The surface covered by the binder was a mostly helical patch on a bacterial DUF2336 domain-containing protein, where methionines and other nonpolar side chains lay among lysines, arginines and glutamates. The binder was a helical miniprotein of 63 residues. All structures and binding effects described here were computed, and none was measured.

Target sequence: MNATNQKKNQKNNNNNEKKKKSLFQLIQDMTVSEKIKLAMKGDKEARTILMQDGNRMVQLAVLENPRITESEVVNICRSRNVDDEVLRRIANSREWSKLYQVRFSLVTNPKTPVAVSMRFISTLMANDLKSLAKSKSVPTAVATAARRAIARK

Starting binder sequence: DVRDRLWDVFDAALDDDDGDDALLEEFRRFARDHAGSGDPRLLSPIAFFAEVLAYVRRQRRAR

Modelled complex:
């Protein structure tokens, strides 16, 4: 029982690492069109690699993959390396912006457009607003709006 | 399903290098027919696929 579980876990982990390394090499040789197709149809490993691509259209294509997960979207919302249009599209998605963790991650990200962050501040919990009010990494307008939202609670 | 068919028409238009736009017009017709349904789950993919096709064709003309 224990040996079987260890063998299964080790095999799965090694296969994932080898697949990721090989897939990374394959992606480096792809055209933009090929990357867009892979972003929209590929698995989590492909989506993770492609969200770091410098091309805005490739990053946006990852968001259009119907298999994208909540945790992946939250990680994107925390990324300083994604195009601000990616953050804007997540914010405009009713399905994603209804999630508290998505809204908070967007507002704390300095890459998020200020107008987008301002939409969500009133929906944040008091402890998170206190963190925003003290933050040096967010625009002054966002920190000020957080302080005002605390006063209204 | 309709999203798989939308993908097939988009894929064909995306790979079309000959420049006569016949496959692009097939995509546009399919998109027009299904955008009229009002299904919000189809509207975002249709708009994005159109955006991609415009981008890629612009890049090809710039060469």
């Amino acid at each position: 029982m224990n040996a079987t579980n260890q063998k299964k876990n080790q095999k799965n982990n090694n296969n994932n690492e080898k697949k990721k390394k090989s897939l990374f090499q394959l992606i480096q040789d792809m055209t933009v069109s090929e990357k867009i197709k892979l972003a929209m149809k590929g698995d989590k490993e492909a989506r993770t690699i492609l969200m770091q691509d410098g091309n805005r259209m490739v990053q946006l294509a990852v968001l259009e993959n119907p298999r994208i997960t909540e945790s992946e979207v939250v990680n994107i919302c925390r990324s300083r390396n994604v195009d601000d249009e990616v953050l804007r599209r997540i914010a405009n998605s009713r399905e994603w912006s209804k999630l508290y963790q998505v809204r908070f991650s967007l507002v704390t990200n300095p890459k998020t457009p200020v107008a987008v962050s301002m939409r969500f501040i009133s929906t944040l919990m008091a402890n998170d607003l206190k963190s925003l009010a003290k933050s040096k990494s967010v625009p002054t307008a966002v920190a000020t709006a957080a302080r005002r939202a605390i006063a209204r609670k | 399903d309709v999203r798989d068919r939308l993908w097939d028409v988009f894929d064909a238009a995306l790979d079309d290098d000959d420049g006569d736009d016949a496959l692009l017009e097939e995509f546009r017709r399919f998109a027009r027919d299904h955008a009229g349904s009002g299904d919000p789950r189809l509207l975002s993919p249709i708009a994005f696929f159109a955006e991609v096709l415009a981008y890629v064709r612009r890049q090809r003309r710039a060469r």

In the starting model, binder helix 3 laid F48 against target M40, M57, L60, A61 and E64. Around it, binder F49 met target M40, V52 met I36 and M57, and E51 and Y55 both rested on M57. E51 also formed a salt bridge with target R89, while Y55 and S44 hydrogen-bonded to target N55 and E64, respectively. On binder helix 1, W7 covered target K37, M40 and K41, L14 lay against S33 and K37, D11 and D15 paired with K37, and R3 reached the backbone of E64.

Each round edited the reference, meaning the best design up to that point, and edits were carried forward only when they improved on it.

Round 1 tried R3I and F48W, which together were expected to hurt binding. Isoleucine could not replace the arginine's hydrogen bond to the backbone of target E64. The larger tryptophan kept the neighbours of F48, while binder W7 lost target K37 and binder R60 gained a hydrogen bond to target S33. Either the lost backbone bond or the added bulk could have been responsible.

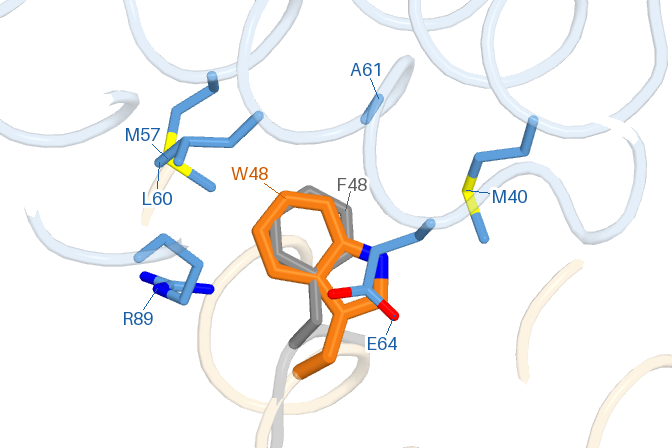
F48W among target M40, M57, L60, A61, E64 and R89, with the old side chain in gray, the new one in orange and target residues in blue. Here and below, any dashes link polar atoms that lie close in one sampled model; the discussion ignores those that don't recur across predictions.

Round 2 introduced A47R and F49M, and the modelled interface improved greatly. Position 47 had no lasting contact with the target as either residue, position 49 stayed against target M40, and binder R3 lost its backbone hydrogen bond. A flexible methionine may fit against M40 better than a rigid ring, but the contacts did not explain so large a gain. This design became the reference.

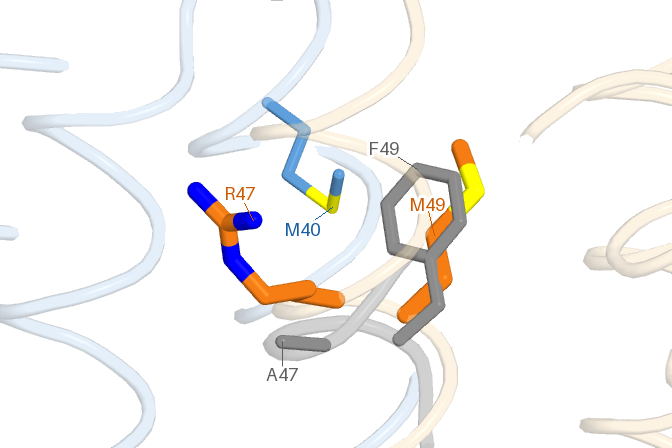
F49M and A47R, shown with target M40.

In round 3, D11S with F48I was expected to reduce affinity sharply. Serine gave up the salt bridge to target K37. Isoleucine retained target L60 and E64 but lost M40, M57 and A61, suggesting that a short, branched side chain could not span the patch as the ring had. A new contact between binder Y55 and target V32 did not compensate.

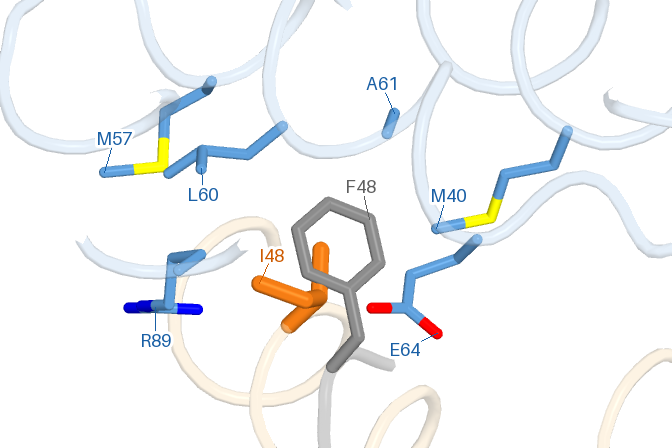
F48I with target M40, M57, L60, A61, E64 and R89.

Round 4, D11E and R28E, left predicted affinity essentially unchanged. The longer glutamate at position 11 preserved the salt bridge to target K37 and also lay along that lysine. Position 28, on binder helix 2, did not engage the target with either charge. Neither edit was kept.

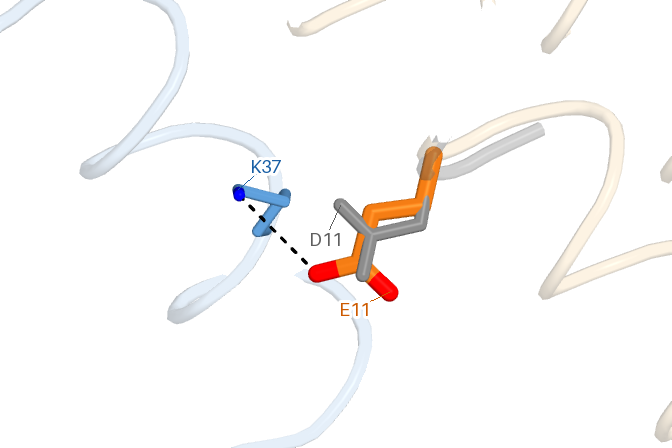
D11E beside target K37.

Round 5 paired D11E with F48M, and the modelled interface deteriorated badly. E11 met target K37 as in the previous round. Methionine at 48 kept most of the ring's neighbours but lost target M57, and binder F10 lost a contact it made with target M40 in the reference. Since D11E had been tolerated in round 4, F48M was the likelier cause.

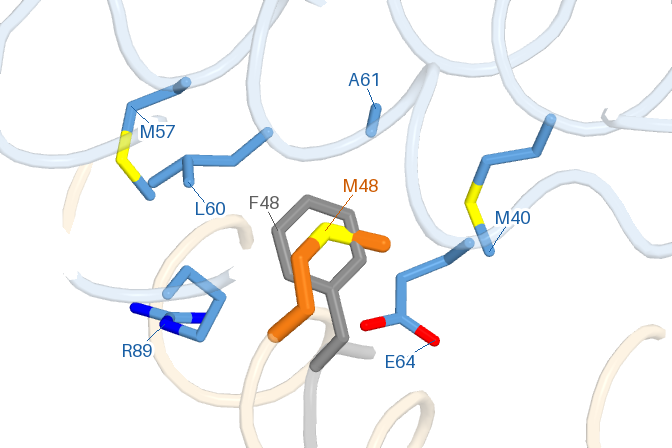
F48M with target M40, M57, L60, A61, E64 and R89.

The edits of round 6, E51R and V52L, were expected to hurt considerably. Reversing the charge at 51 exchanged the salt bridge to target R89 for one to E85, and placed the new arginine near the positive target R56. Leucine kept the valine's contacts with target I36 and M57, but binder F48 came away from M57. Charge repulsion and crowding by leucine were both plausible causes.

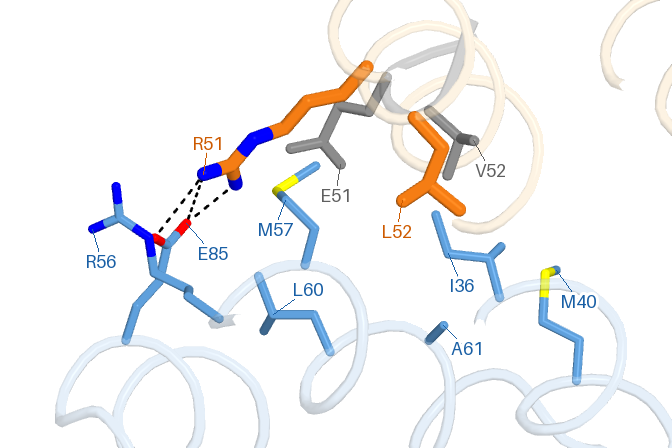
E51R and V52L with target I36, M40, R56, M57, L60, A61 and E85.

Round 7 combined F48W with E51Y, and predicted affinity fell steeply. The binder could not be placed reliably, so its new contacts were unknown. Both edits enlarged side chains that had shared target M57, and tyrosine removed the charge that had paired with target R89. The site may have lacked room for both rings.

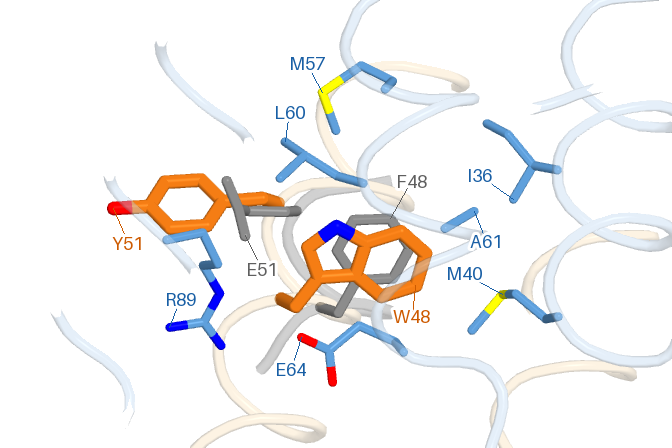
F48W and E51Y with target I36, M40, M57, L60, A61, E64 and R89.

With D11Y and V52L in round 8, the modelled interface deteriorated severely, and no dependable binding arrangement emerged. Tyrosine removed an acid facing target K37, and leucine added bulk where valine had met target I36 and M57. Both designs carrying V52L had fared poorly, which hinted at limited space, although neither tested it alone.

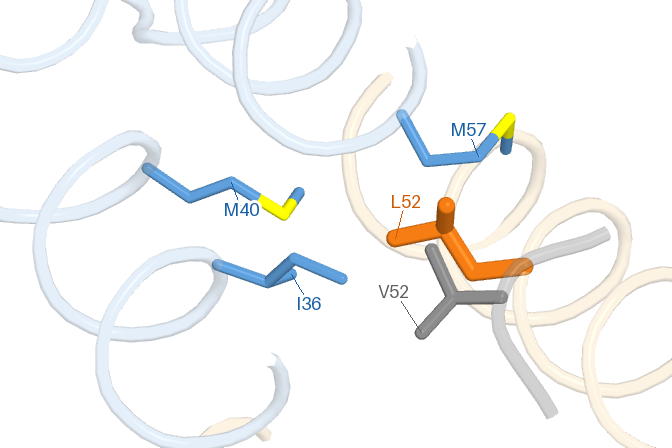
V52L beside target I36, M40 and M57.

Round 9 brought F10A and F48K, a pair expected to reduce affinity greatly. The binder's position was too uncertain for contacts to be read. Alanine removed the ring that had touched target M40, and lysine put a charge where F48 had occupied largely nonpolar surroundings. Burying that charge would probably be costly, even with target E64 nearby.

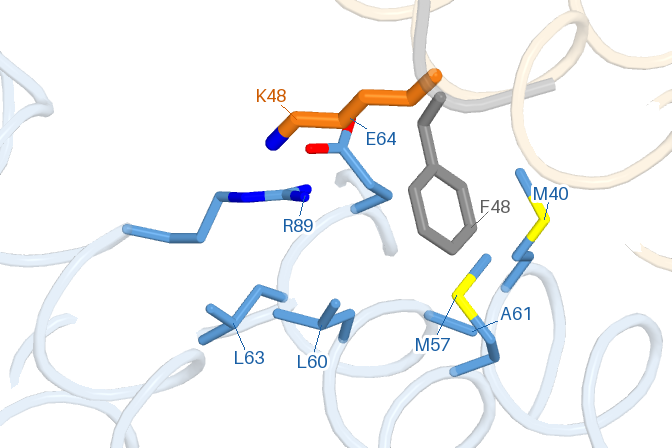
F48K, with the variant laid onto the earlier design's pose, among target M40, M57, L60, A61, L63, E64 and R89.

In round 10, R5E and W7E were expected to hurt. Position 5 stayed out of the interface. Glutamate at 7 kept only target K41 from the tryptophan's footprint, losing K37 and M40, and binder D11 moved its salt bridge from K37 to K41 while still touching K37. Lost coverage or the added negative charge may have contributed.

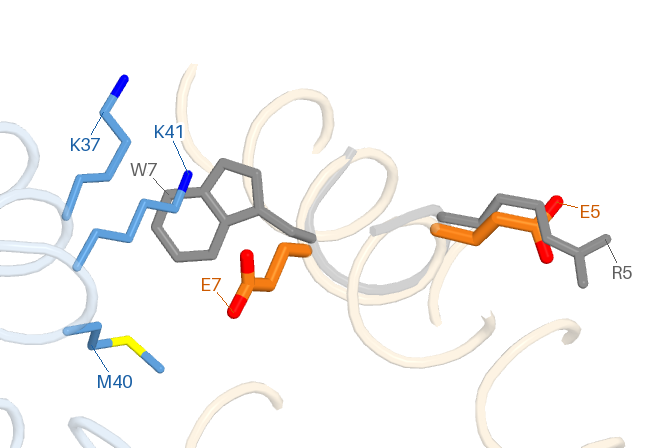
W7E and R5E with target K37, M40 and K41.

Round 11 tested F48L and E51W, and predicted binding was much weaker. The model gave no trustworthy placement. Leucine offered less surface than phenylalanine to the patch around target M57, while tryptophan replaced the acid facing target R89 with a bulky ring. Nonpolar character at these two positions was apparently not enough.

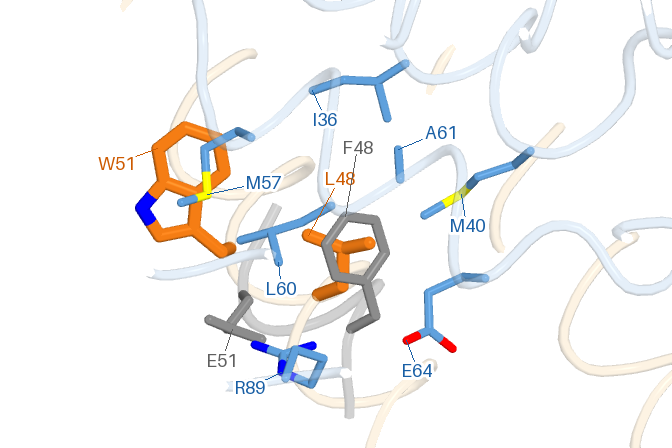
F48L and E51W with target I36, M40, M57, L60, A61, E64 and R89.

Round 12 joined W7E and F48I, which were expected to hurt substantially. The contacts again could not be assigned. In earlier rounds each of these replacements had lost touch with target M40, so removing both rings may have left that methionine poorly covered.

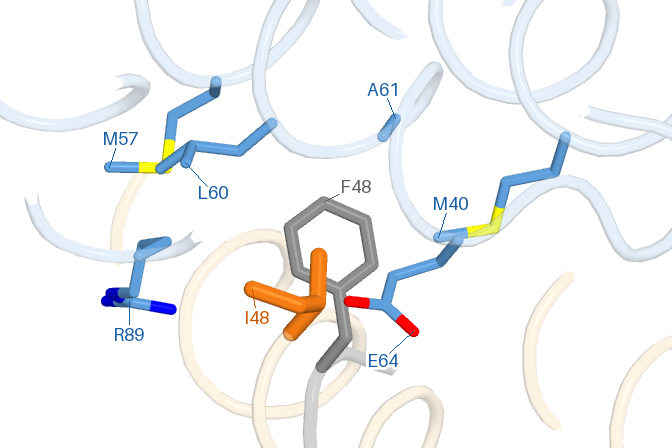
F48I among target M40, M57, L60, A61, E64 and R89.

P45V and E51D, in round 13, made little difference to predicted affinity. Valine only grazed target M40 and E64, much as proline had grazed E64. The shorter aspartate lost the salt bridge to target R89 and most contact with M57, and binder F10 left M40. Possibly in compensation, binder R3 reached target P66 and the E64 backbone, and binder R41 paired with target E95. The reference stood, though the R89 bridge appeared dispensable.

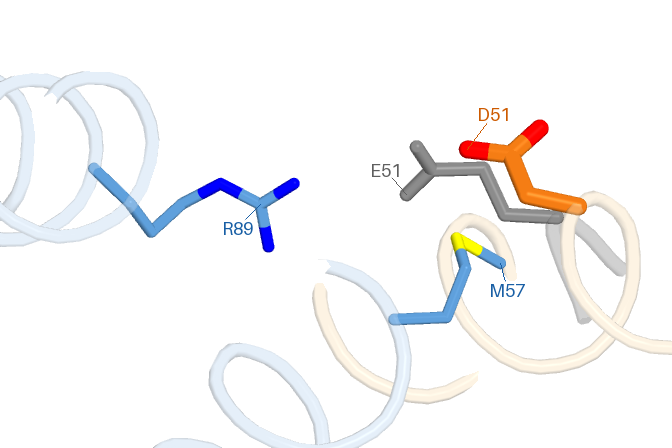
E51D beside target M57 and R89.

Round 14 made W7Y and F48M, and the modelled interface deteriorated markedly. Tyrosine kept target M40 and hydrogen-bonded to the E64 backbone, but left K37 and K41. Binder D11 switched from target K37 to K41, and binder F10 gained target I36. As in round 5, methionine at 48 missed target M57, a shared loss that pointed toward the phenylalanine's importance.

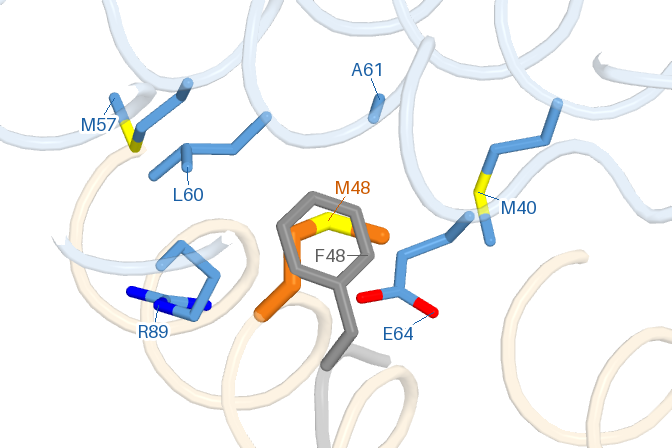
F48M among target M40, M57, L60, A61, E64 and R89.

Round 15 used W7T and Y55K, which together were expected neither to help nor to hurt appreciably. Threonine held only target K41, while lysine lost the hydrogen bond to target N55 and merely brushed M57. The salt bridges from binder D11 and E51 also disappeared. New contacts from binder R3 to target E64 and P66, and from binder F10 to target I36, may have offset these losses. The edits were not kept, but neither original ring seemed essential.

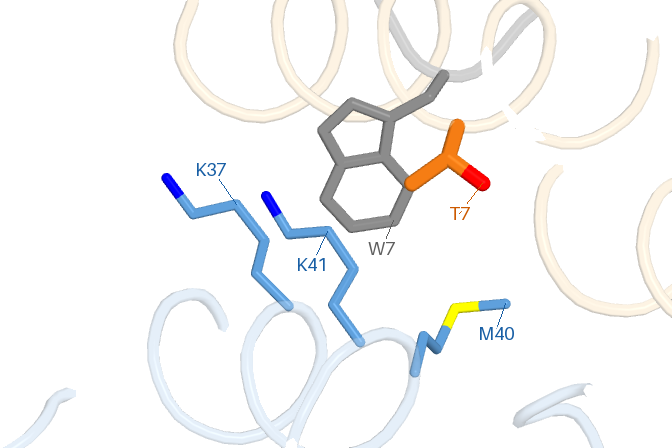
W7T with target K37, M40 and K41.

In round 16, R3F and Q59R were expected to reduce affinity. Position 3 had no persistent target partner before or after, and the arginine at 59 gained a contact with target V32 that glutamine had lacked. The contacts did not account for the decline.

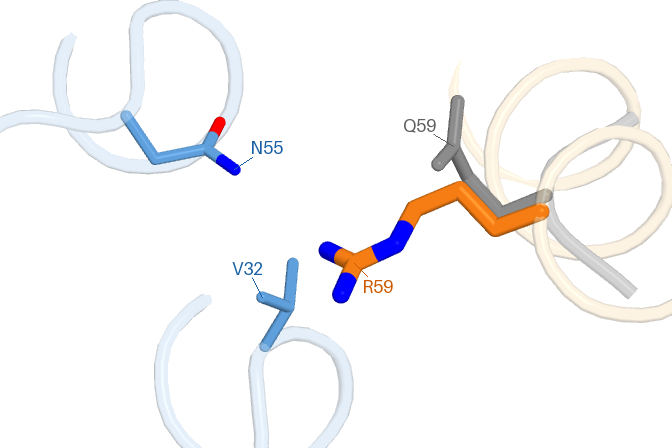
Q59R near target V32 and N55.

Round 17 combined L14I with the reversion M49F, and predicted affinity dropped sharply. Isoleucine still met target S33 and K37, and phenylalanine still met M40, but binder F10 lost M40. The result fitted the idea from round 2 that methionine suited position 49. However, isoleucine branches close to the backbone and favors helices less than leucine, so L14I could also have mattered.

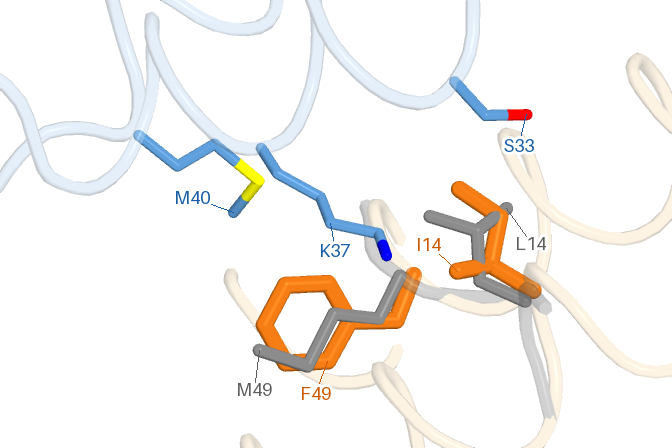
L14I and M49F with target S33, K37 and M40.

Round 18 tried D11E with P45S, and the pair was expected to enhance affinity. Glutamate again lay along target K37 while preserving the salt bridge. Serine, like proline, only skimmed target E64. Binder R41 gained a salt bridge to target E95, and binder S44 lost its hydrogen bond to E64. Because D11E had brought no gain alongside R28E, replacing the proline may have helped by letting helix 3 adjust, though P45S was not tested alone. This design became the reference.

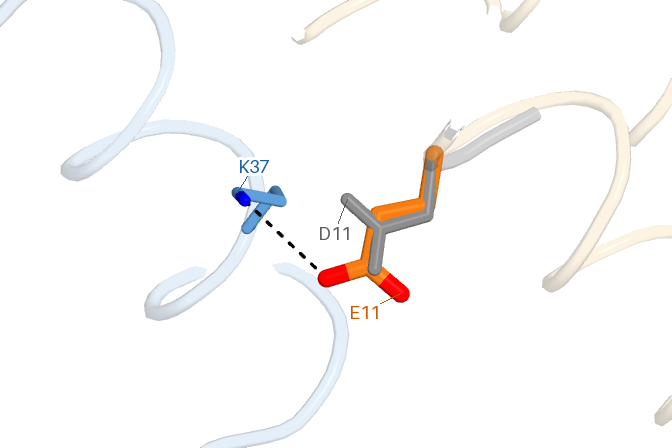
D11E against target K37.

With F10W and Y55H in round 19, the modelled interface deteriorated. Tryptophan extended position 10 from target M40 to I36 and K37 as well. Histidine stayed on target M57 but lost the hydrogen bond to N55, while binder S44 recovered its bond to target E64. Loss of the N55 bond had been tolerated in round 15, so crowding by tryptophan was a possibility, but the two edits could not be separated.

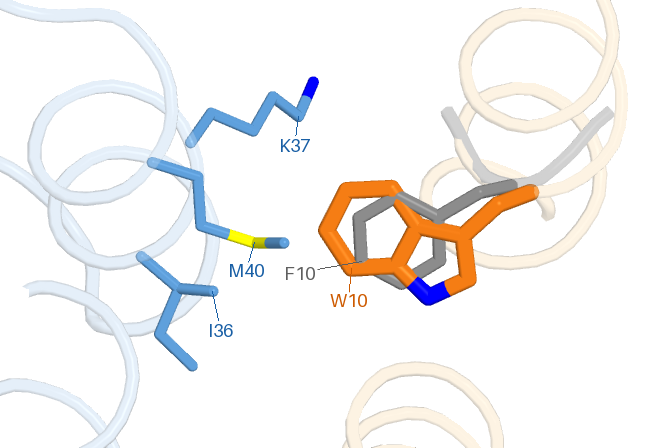
F10W with target I36, K37 and M40.

The best design overall came from round 18 and carried D11E, P45S, A47R and F49M. Its interface was modelled with confidence, and it was predicted to bind far better than the starting design.

Final binder sequence: DVRDRLWDVFEAALDDDDGDDALLEEFRRFARDHAGSGDPRLLSSIRFMAEVLAYVRRQRRAR

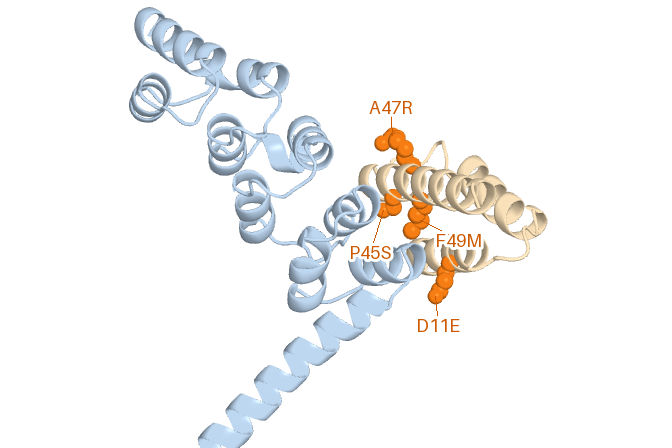
The whole final complex, with the target in pale blue, the binder in pale orange and the side chains that differ from the start as orange spheres.

Taken together, the predictions favored a closely fitted nonpolar centre over target M40 and M57. The clearest preference was for phenylalanine at binder position 48: every design that replaced it fared worse, whether the substitute was larger, smaller, flexible or charged, although each carried a second edit. Around it, the favored design had a flexible methionine at 49, a compact valine at 52, phenylalanine at 10 and leucine at 14. Binder W7 and Y55 extended the covered surface but could be exchanged together for threonine and lysine at little predicted cost.

At the rim, the predictions favored acids at binder positions 11 and 15 facing target K37, an acid at 51 near target R89, and binder R41 within reach of target E95. Serine at 45 and arginine at 47 each accompanied a gain with little or no direct contact. The changes to avoid, on the evidence of paired edits, were replacing F48, removing the acid at 11, putting an acid at 7, placing a positive or aromatic residue at 51, and adding bulk at 10 or 52.